# Binder substitutions against a bacterial C_GCAxxG_C_C family protein

The target is a C_GCAxxG_C_C family protein from Bacteria.

Target sequence: MEEIVKAAVEKCEGYRLKGYHCSESVIRACSEVLNIKLPEEILRISSGFRGGGGGYGDRCGVTEAGIMLISYLYGRTDPGVDVSGYSYLIRILHERFNKEMGSYYCRVLRPFAYYLSGSAQDCSHVYKKGAEIVTRLLLEADRLIKEMPESERYVKKS

Starting binder sequence: NLEEKLERNEKLSPEEAHELAAKISDEVPEEIKREAKEKGKDPVYPQDDPEAMKEFERRVQEKMKKVRELGPSPEEAFELLRKLHDEYYRREHQ

Co-folded model of the target and the binder:
């Protein structure tokens, strides 16, 4: 587990240094170390979440990359399929990310990233911690869903 | 005036340090755009070029030097971040 997490962090930093933005770097690094093959269309879509949504500064692109990966693996295309599993994972993602970083909003994180990290690079510490959180969560995902408390399950008809 | 406080070497509150950090993060890209325009060239952004990233870093570090010297501890800055997060969250979910 820890070796895979470290590899994700290193690979994410590598993508950042090549000019990939937050969502683009995290989704590539995490999917690769977990042997998840993403279609080119998913990688293209990830670019829209850079800069808190195209530069708007809303939702952090790192958390959005995590949501994209969780959804890719556990999501649905049929409204009859139960949403409990991936919704629980996404809740945990937010809880863990918010605890570690203090926020999941780009405009809140970015000025503090420069101040707290001592780095002139945009959000580099957010990229790294995000890659760690997302990868670790996905390694635990099947277990977390299996062990999900009943209080987290959505009520099903019949 | 926050620039005047920096010139006088006065301590910065967490809120003041955050405001200056946000200003610095916005100011450097505008400087790069302005300098490129003055030379009749397209700007080269940190996202597109490693050397541009190094120059961006250098400028930010230089501007942040005094802010860090006069500003709050990392722990105090994180507490402010949490407060701003909660404020933004409430506004977006009203």
């Amino acid at each position: 587990m820890e070796e895979i997490v470290k590899a994700a962090v290193e690979k994410c930093e590598g993508y950042r240094l090549k000019g990939y933005h937050c969502s683009e770097s995290v989704i590539r690094a995490c999917s690769e170390v977990l042997n998840i093959k993403l279609p080119e269309e998913i990688l293209r879509i990830s670019s829209g979440f850079r800069g808190g949504g195209g530069g708007y500064g809303d939702r952090c692109g790192v958390t959005e990359a995590g949501i994209m990966l969780i959804s890719y693996l556990y999501g649905r295309t049929d409204p009859g399929v139960d949403v409990s599993g991936y919704s629980y994972l996404i809740r945990i993602l937010h809880e863990r990310f918010n605890k570690e970083m203090g926020s999941y909003y780009c405009r809140v994180l970015r000025p503090f990233a420069y101040y707290l990290s001592g780095s002139a690079q945009d959000c580099s510490h957010v990229y790294k911690k995000g890659a760690e959180i997302v990868t670790r969560l996905l390694l635990e995902a099947d277990r977390l869903i299996k062990e999900m408390p009943e209080s987290e399950r959505y009520v099903k008809k019949s | 005036n926050l620039e005047e406080k920096l010139e006088r070497n006065e301590k910065l509150s967490p809120e003041e340090a955050h405001e200056l950090a946000a200003k610095i993060s916005d100011e450097v890209p505008e400087e790069i755009k302005r300098e490129a325009k003055e030379k009749g060239k397209d700007p080269v952004y940190p996202q597109d070029d490693p050397e541009a990233m190094k120059e961006f870093e250098r400028r930010v570090q230089e501007k942040m030097k005094k802010v860090r010297e006069l500003g709050p501890s990392p722990e105090e800055a994180f507490e402010l971040l949490r407060k701003l997060h909660d404020e933004y969250y409430r506004r977006e979910h009203q």

All structures and effects on binding described here are computed predictions, not laboratory measurements.

## 1. H18→N and F56→Y

Binder H18 rests against target P111 and F112, and binder F56 against target A120. With H18→N and F56→Y, the design scores level with the start, which is retained. N18 trades the F112 contact for a hydrogen bond to the P111 backbone, while Y56 adds target Q121, so gains and losses may cancel.

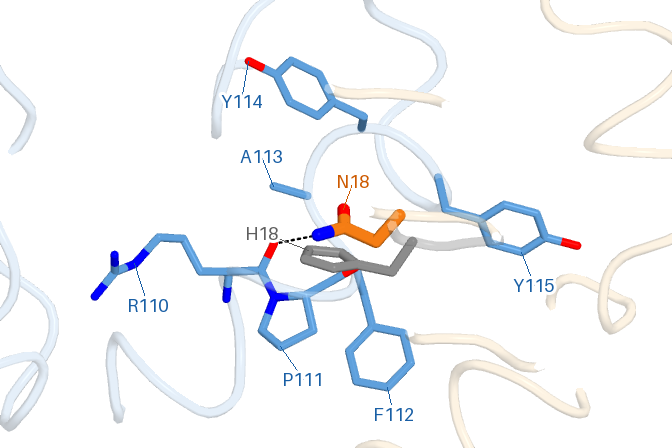
H18→N near target P111 and F112, with the old binder overlaid on the new pose, the old side chain gray, the new orange and target residues blue. Each close-up shows one of several predicted models, with close polar atoms joined by dashes; a bond that most other predictions lack is treated as absent in the text.

## 2. M53→R and L81→I

M53→R replaces a contact with target Q121, and L81→I alters a side chain touching target G102, S103, V108 and F112. The pair is predicted to boost binding and is carried forward. R53 forms a salt bridge with target D122 and hydrogen-bonds to the backbone of target R16, while I81 loses only S103. The polar contacts may outweigh repulsion from R16, though neither substitution is tested alone.

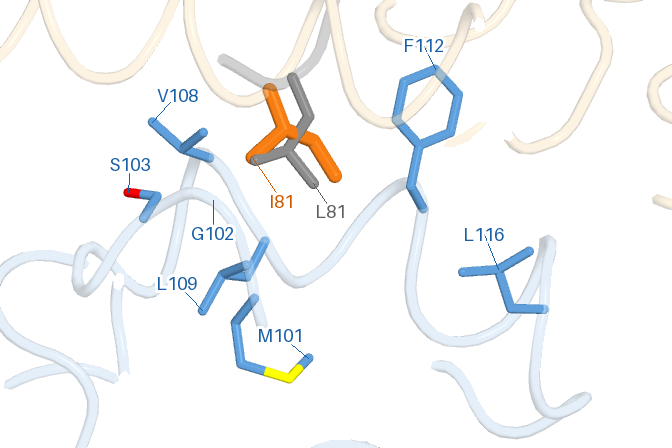
L81→I beside target G102, V108 and F112.

## 3. R53→M and R82→D

R53→M removes the arginine facing target R16 and D122, and R82→D replaces one hydrogen-bonded to target N98 and the G102 backbone. This design scores below the best design so far. M53 finds no stable partner and D82 only grazes G102, so lost polar contacts at either site could be responsible.

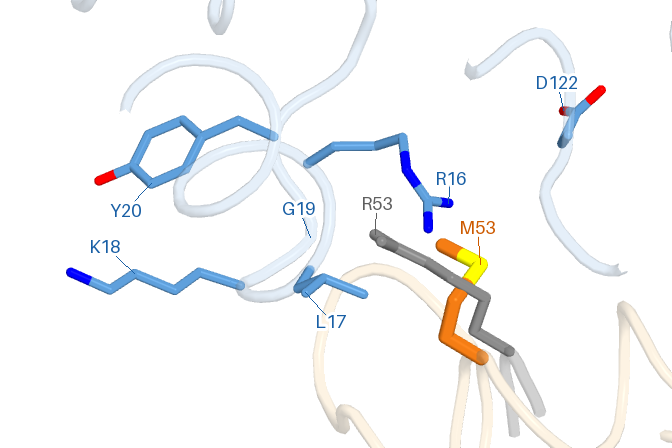
R53→M near target R16, L17 and D122.

## 4. A21→W and R68→V

Binder A21 touches target P111, while binder R68 lies against target Y115 and hydrogen-bonds to the Y114 backbone. A21→W with R68→V leaves predicted binding about the same and is not kept. W21 reaches target Y114 and A120, perhaps offsetting the hydrogen bond that valine's side chain cannot make.

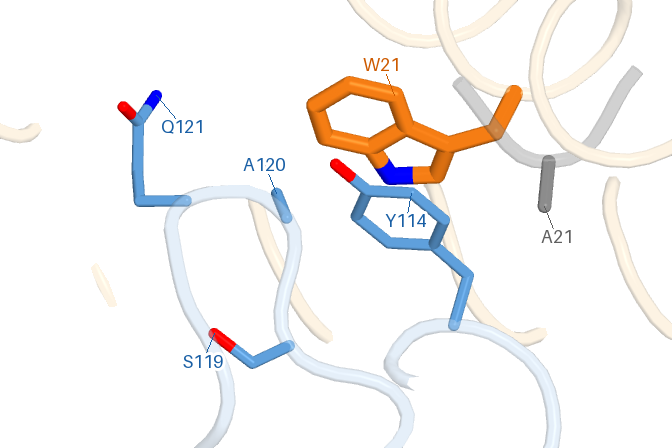
A21→W near target Y114 and A120, with the old binder overlaid on the new pose.

## 5. A22→I and E57→R

A22→I enlarges a residue touching target P111, and E57→R reverses a charge paired with target R16. By the model, the result is less likely to bind. I22 still meets P111, but R57 puts a positive charge near R16. Repulsion, crowding at P111 or both may explain the decline.

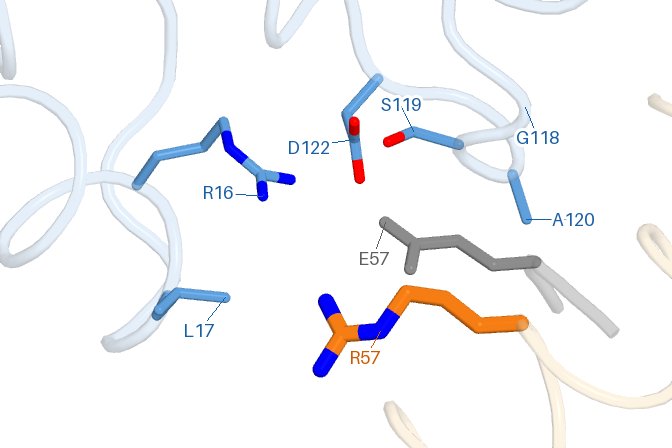
E57→R near target R16 and S119.

## 6. E79→K, L80→E, I81→L and R90→G

L80→E and I81→L change residues contacting target F112, while E79→K and R90→G fall outside the interface. Together they are predicted to diminish binding. L81 adds target S103 and L109, but E80 sets a carboxylate against the nonpolar F112 ring, a plausible cost that this design does not isolate.

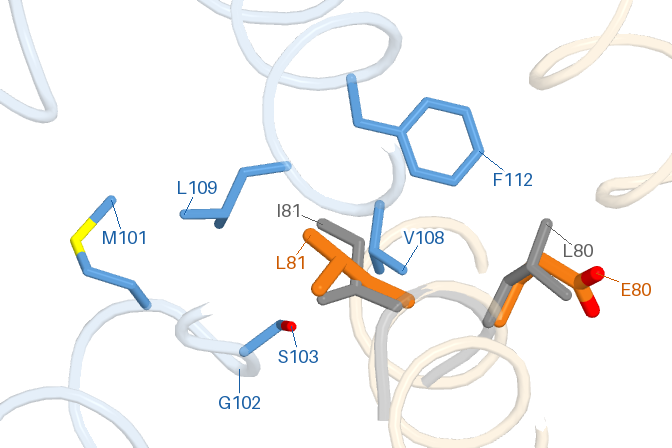
I81→L and L80→E near target V108, L109 and F112.

## 7. P14→D and Y88→F

Binder P14 brushes target F112, and binder Y88 hydrogen-bonds to target D58 while lying against Y105 and R107. With P14→D and Y88→F, the design scores far below the best design so far. The model cannot place the binder reliably, so its contacts are unknown. Losing the hydroxyl that bonds to D58 may matter, as may replacing the proline.

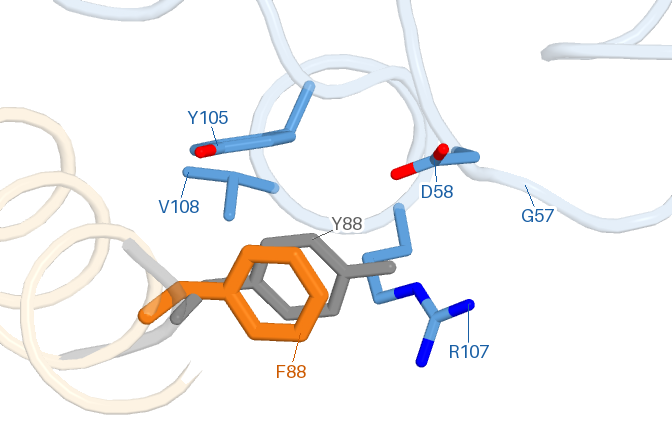
Y88→F with target D58, Y105 and R107.

## 8. R82→E and L84→Y

R82→E replaces the hydrogen-bond donor to target N98 and G102, and L84→Y enlarges a residue touching target V108. The pair is predicted to diminish binding. Y84 adds target F112, but E82 scarcely reaches G102. As in design 3, an acid cannot supply arginine's hydrogen bonds, which points to position 82 without isolating it.

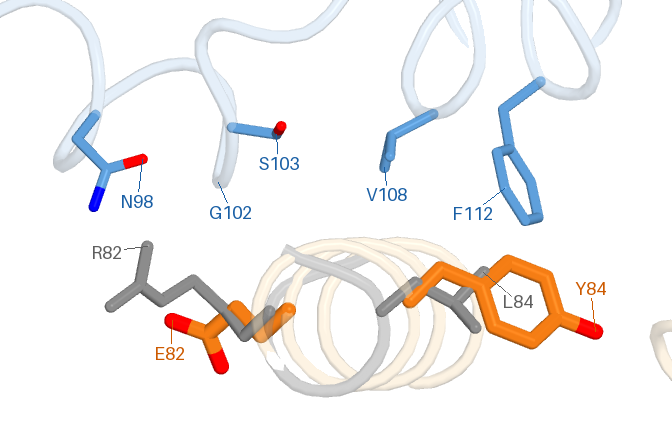
R82→E and L84→Y near target N98, G102, V108 and F112.

## 9. H18→E, S25→L, Q47→E and R53→F

H18→E replaces a donor to the backbone of target V108. S25→L, Q47→E and R53→F change residues facing target Y114, H21 and D122, respectively. The design is about as likely to bind, by the model, and is not kept. L25 adds target R110, while the V108 bond and D122 salt bridge disappear. The added packing may compensate, and neither polar contact appears essential.

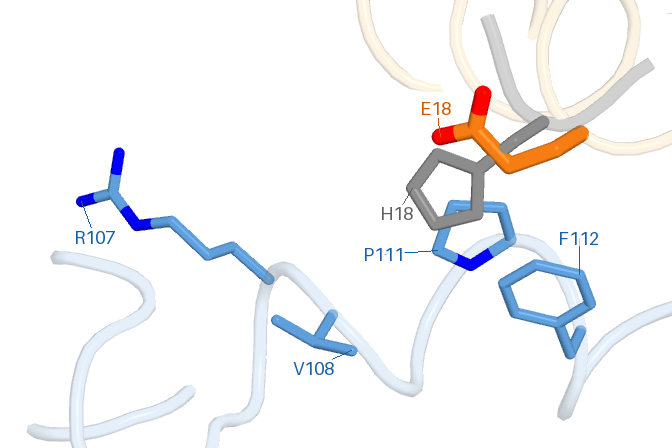
H18→E near target V108, P111 and F112.

## 10. S25→L and Q61→N

Binder S25 touches target Y114, and binder Q61 skims target S117 to S119. S25→L with Q61→N scores above design 2 and becomes the best design so far. L25 spans target R110 and Y114, and N61 settles against target A120. Leucine's larger nonpolar surface plausibly helps, though either substitution could account for the gain.

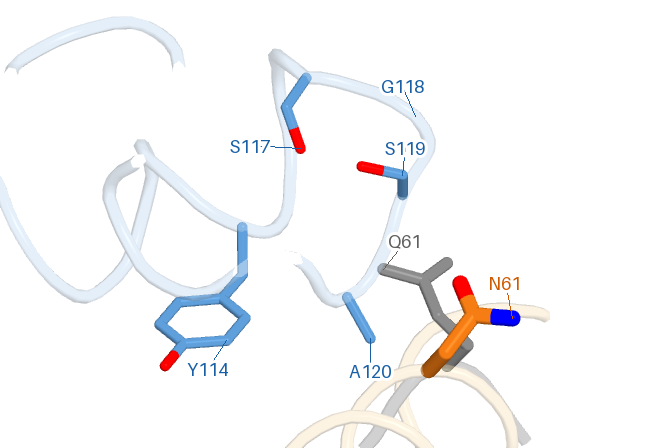
Q61→N beside target S117 to A120.

## 11. Q47→R and I81→K

The backbone of binder Q47 hydrogen-bonds to target H21, and binder I81 sits among target G102, S103, V108 and F112. Q47→R with I81→K is predicted to leave binding essentially unchanged and is not adopted. R47 also bonds to H21. K81 retains V108 and F112 and bonds to the backbone of target M101, suggesting that lysine's hydrocarbon stem can stand in for isoleucine.

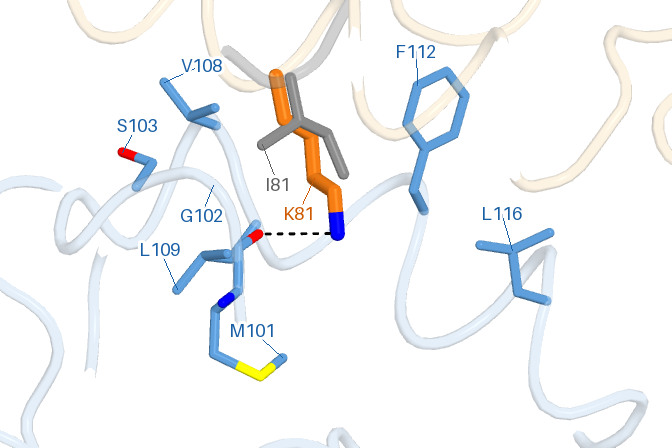
I81→K near target M101, V108 and F112.

## 12. P72→M and L80→Y

P72→M alters a loop residue whose backbone bonds to target Y115, and L80→Y alters one touching target F112. By the model, this design is far less likely to bind. Both contacts persist, though others lapse, including binder F56 with target Y114. A looser loop or tyrosine's bulk may contribute, but the contacts do not explain so large a drop.

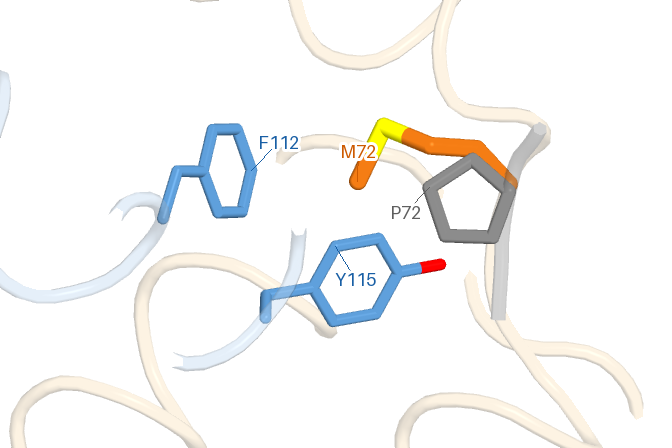
P72→M beside target F112 and Y115.

## 13. A22→L and R68→T

Binder A22 meets target P111, and binder R68 bonds to the backbones of target Y114 and Y115. A22→L with R68→T scores below the best design so far. L22 keeps its contact, while T68 loses the bonds. Since design 4 tolerates valine at 68, bulk at 22 seems the likelier cause.

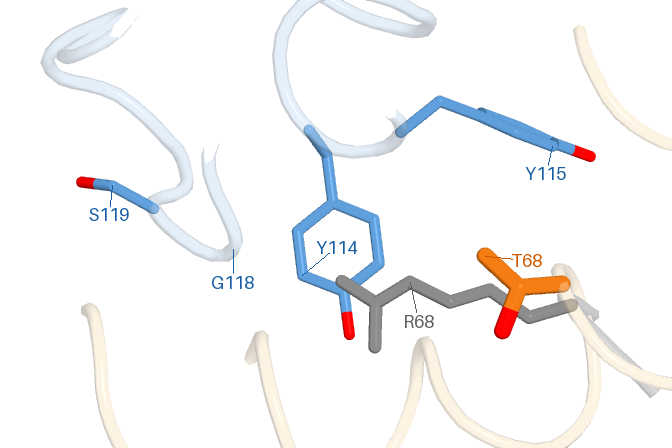
R68→T near target Y114, Y115 and G118.

## 14. A22→H and H85→N

A22→H changes the same neighbor of target P111, and H85→N shortens a residue lying along target N98 and S103 to Y105. The substitutions are predicted to diminish binding. H22 still touches P111, and N85 keeps a hydrogen bond to S103 but leaves N98 and Y104. Reduced packing at 85 or crowding at 22 may be responsible.

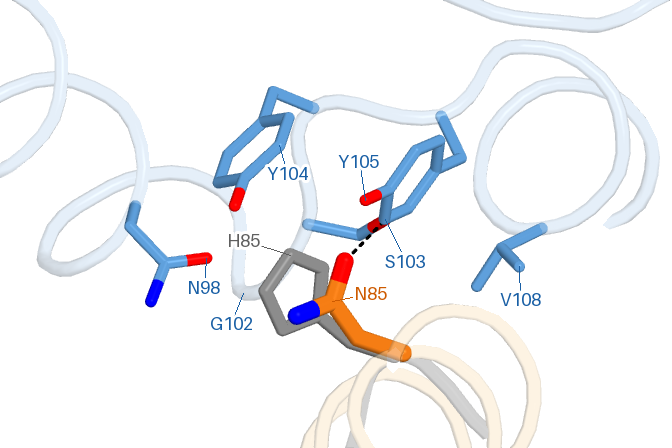
H85→N near target N98, S103, Y104 and Y105.

## 15. N61→Q, E79→K, L80→Q and E92→K

N61→Q and L80→Q change residues touching target A120 and F112, respectively, while E79→K and E92→K reverse charges that lack stable target partners. The design scores above design 10, and all its substitutions are carried forward. K92 forms a salt bridge with target D58 and touches Y105. Q61 and Q80 keep the earlier contacts, and K79 makes none. The new charge pair is the likeliest contributor, though it is not tested alone.

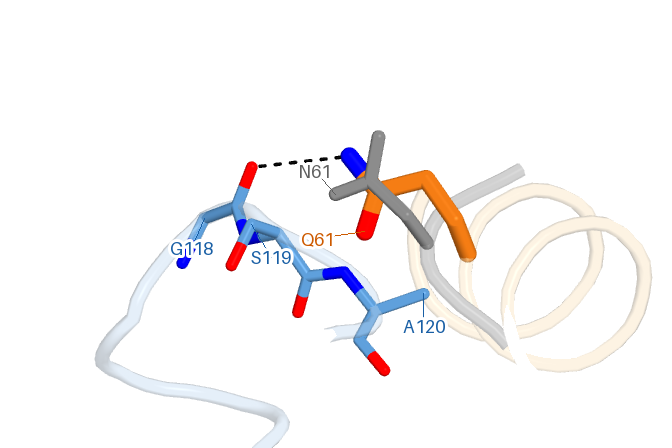
N61→Q beside target G118, S119 and A120.

## 16. H18→Y, A21→W, L25→Y and Q61→S

H18→Y, A21→W and L25→Y enlarge residues surrounding target P111, and Q61→S shortens one touching target S119 and A120. The combination is predicted to diminish binding sharply. Y18 loses target V108 and F112, W21 shifts to target R110 and Y114, and Y25 and S61 make only glancing contact. Design 4 tolerates W21, so several large rings together may keep this helix from seating.

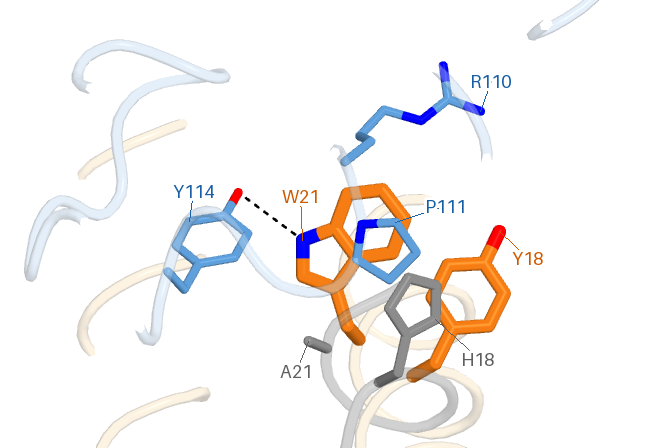
H18→Y and A21→W near target R110, P111 and Y114, with the old binder overlaid on the new pose.

## The final design and what the predictions favor

Design 15 is the best overall and scores far above the start, with a confidently predicted interface. It carries S25→L, M53→R, E79→K, L80→Q, L81→I and E92→K.

Final binder sequence: NLEEKLERNEKLSPEEAHELAAKILDEVPEEIKREAKEKGKDPVYPQDDPEARKEFERRVQEKMKKVRELGPSPEEAFKQIRKLHDEYYRRKHQ

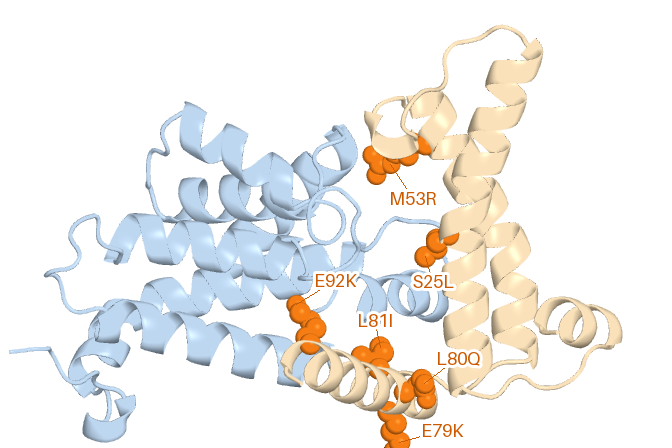
The final complex, with the target pale blue, the binder pale orange and side chains that differ from the start as orange spheres.

The predictions favor close, largely nonpolar packing on target V108, P111, F112, Y114 and Y115. On the binder, that means a small residue at 22, leucine at 25, proline at 72 and an aliphatic stretch at 81. Around this patch they favor complementary polar groups: binder R82 for target N98 and G102, binder H85 for target S103, and binder Y88 and K92 for target D58. Arginine at binder position 53 is favored but appears replaceable.

Because substitutions always come in groups, what to avoid on the binder is inferred: acids at 80 or 82, positive charge at 57, bulk at 22, tyrosine at 80, loss of the Y88 hydroxyl, and large aromatic rings at 18, 21 and 25 together.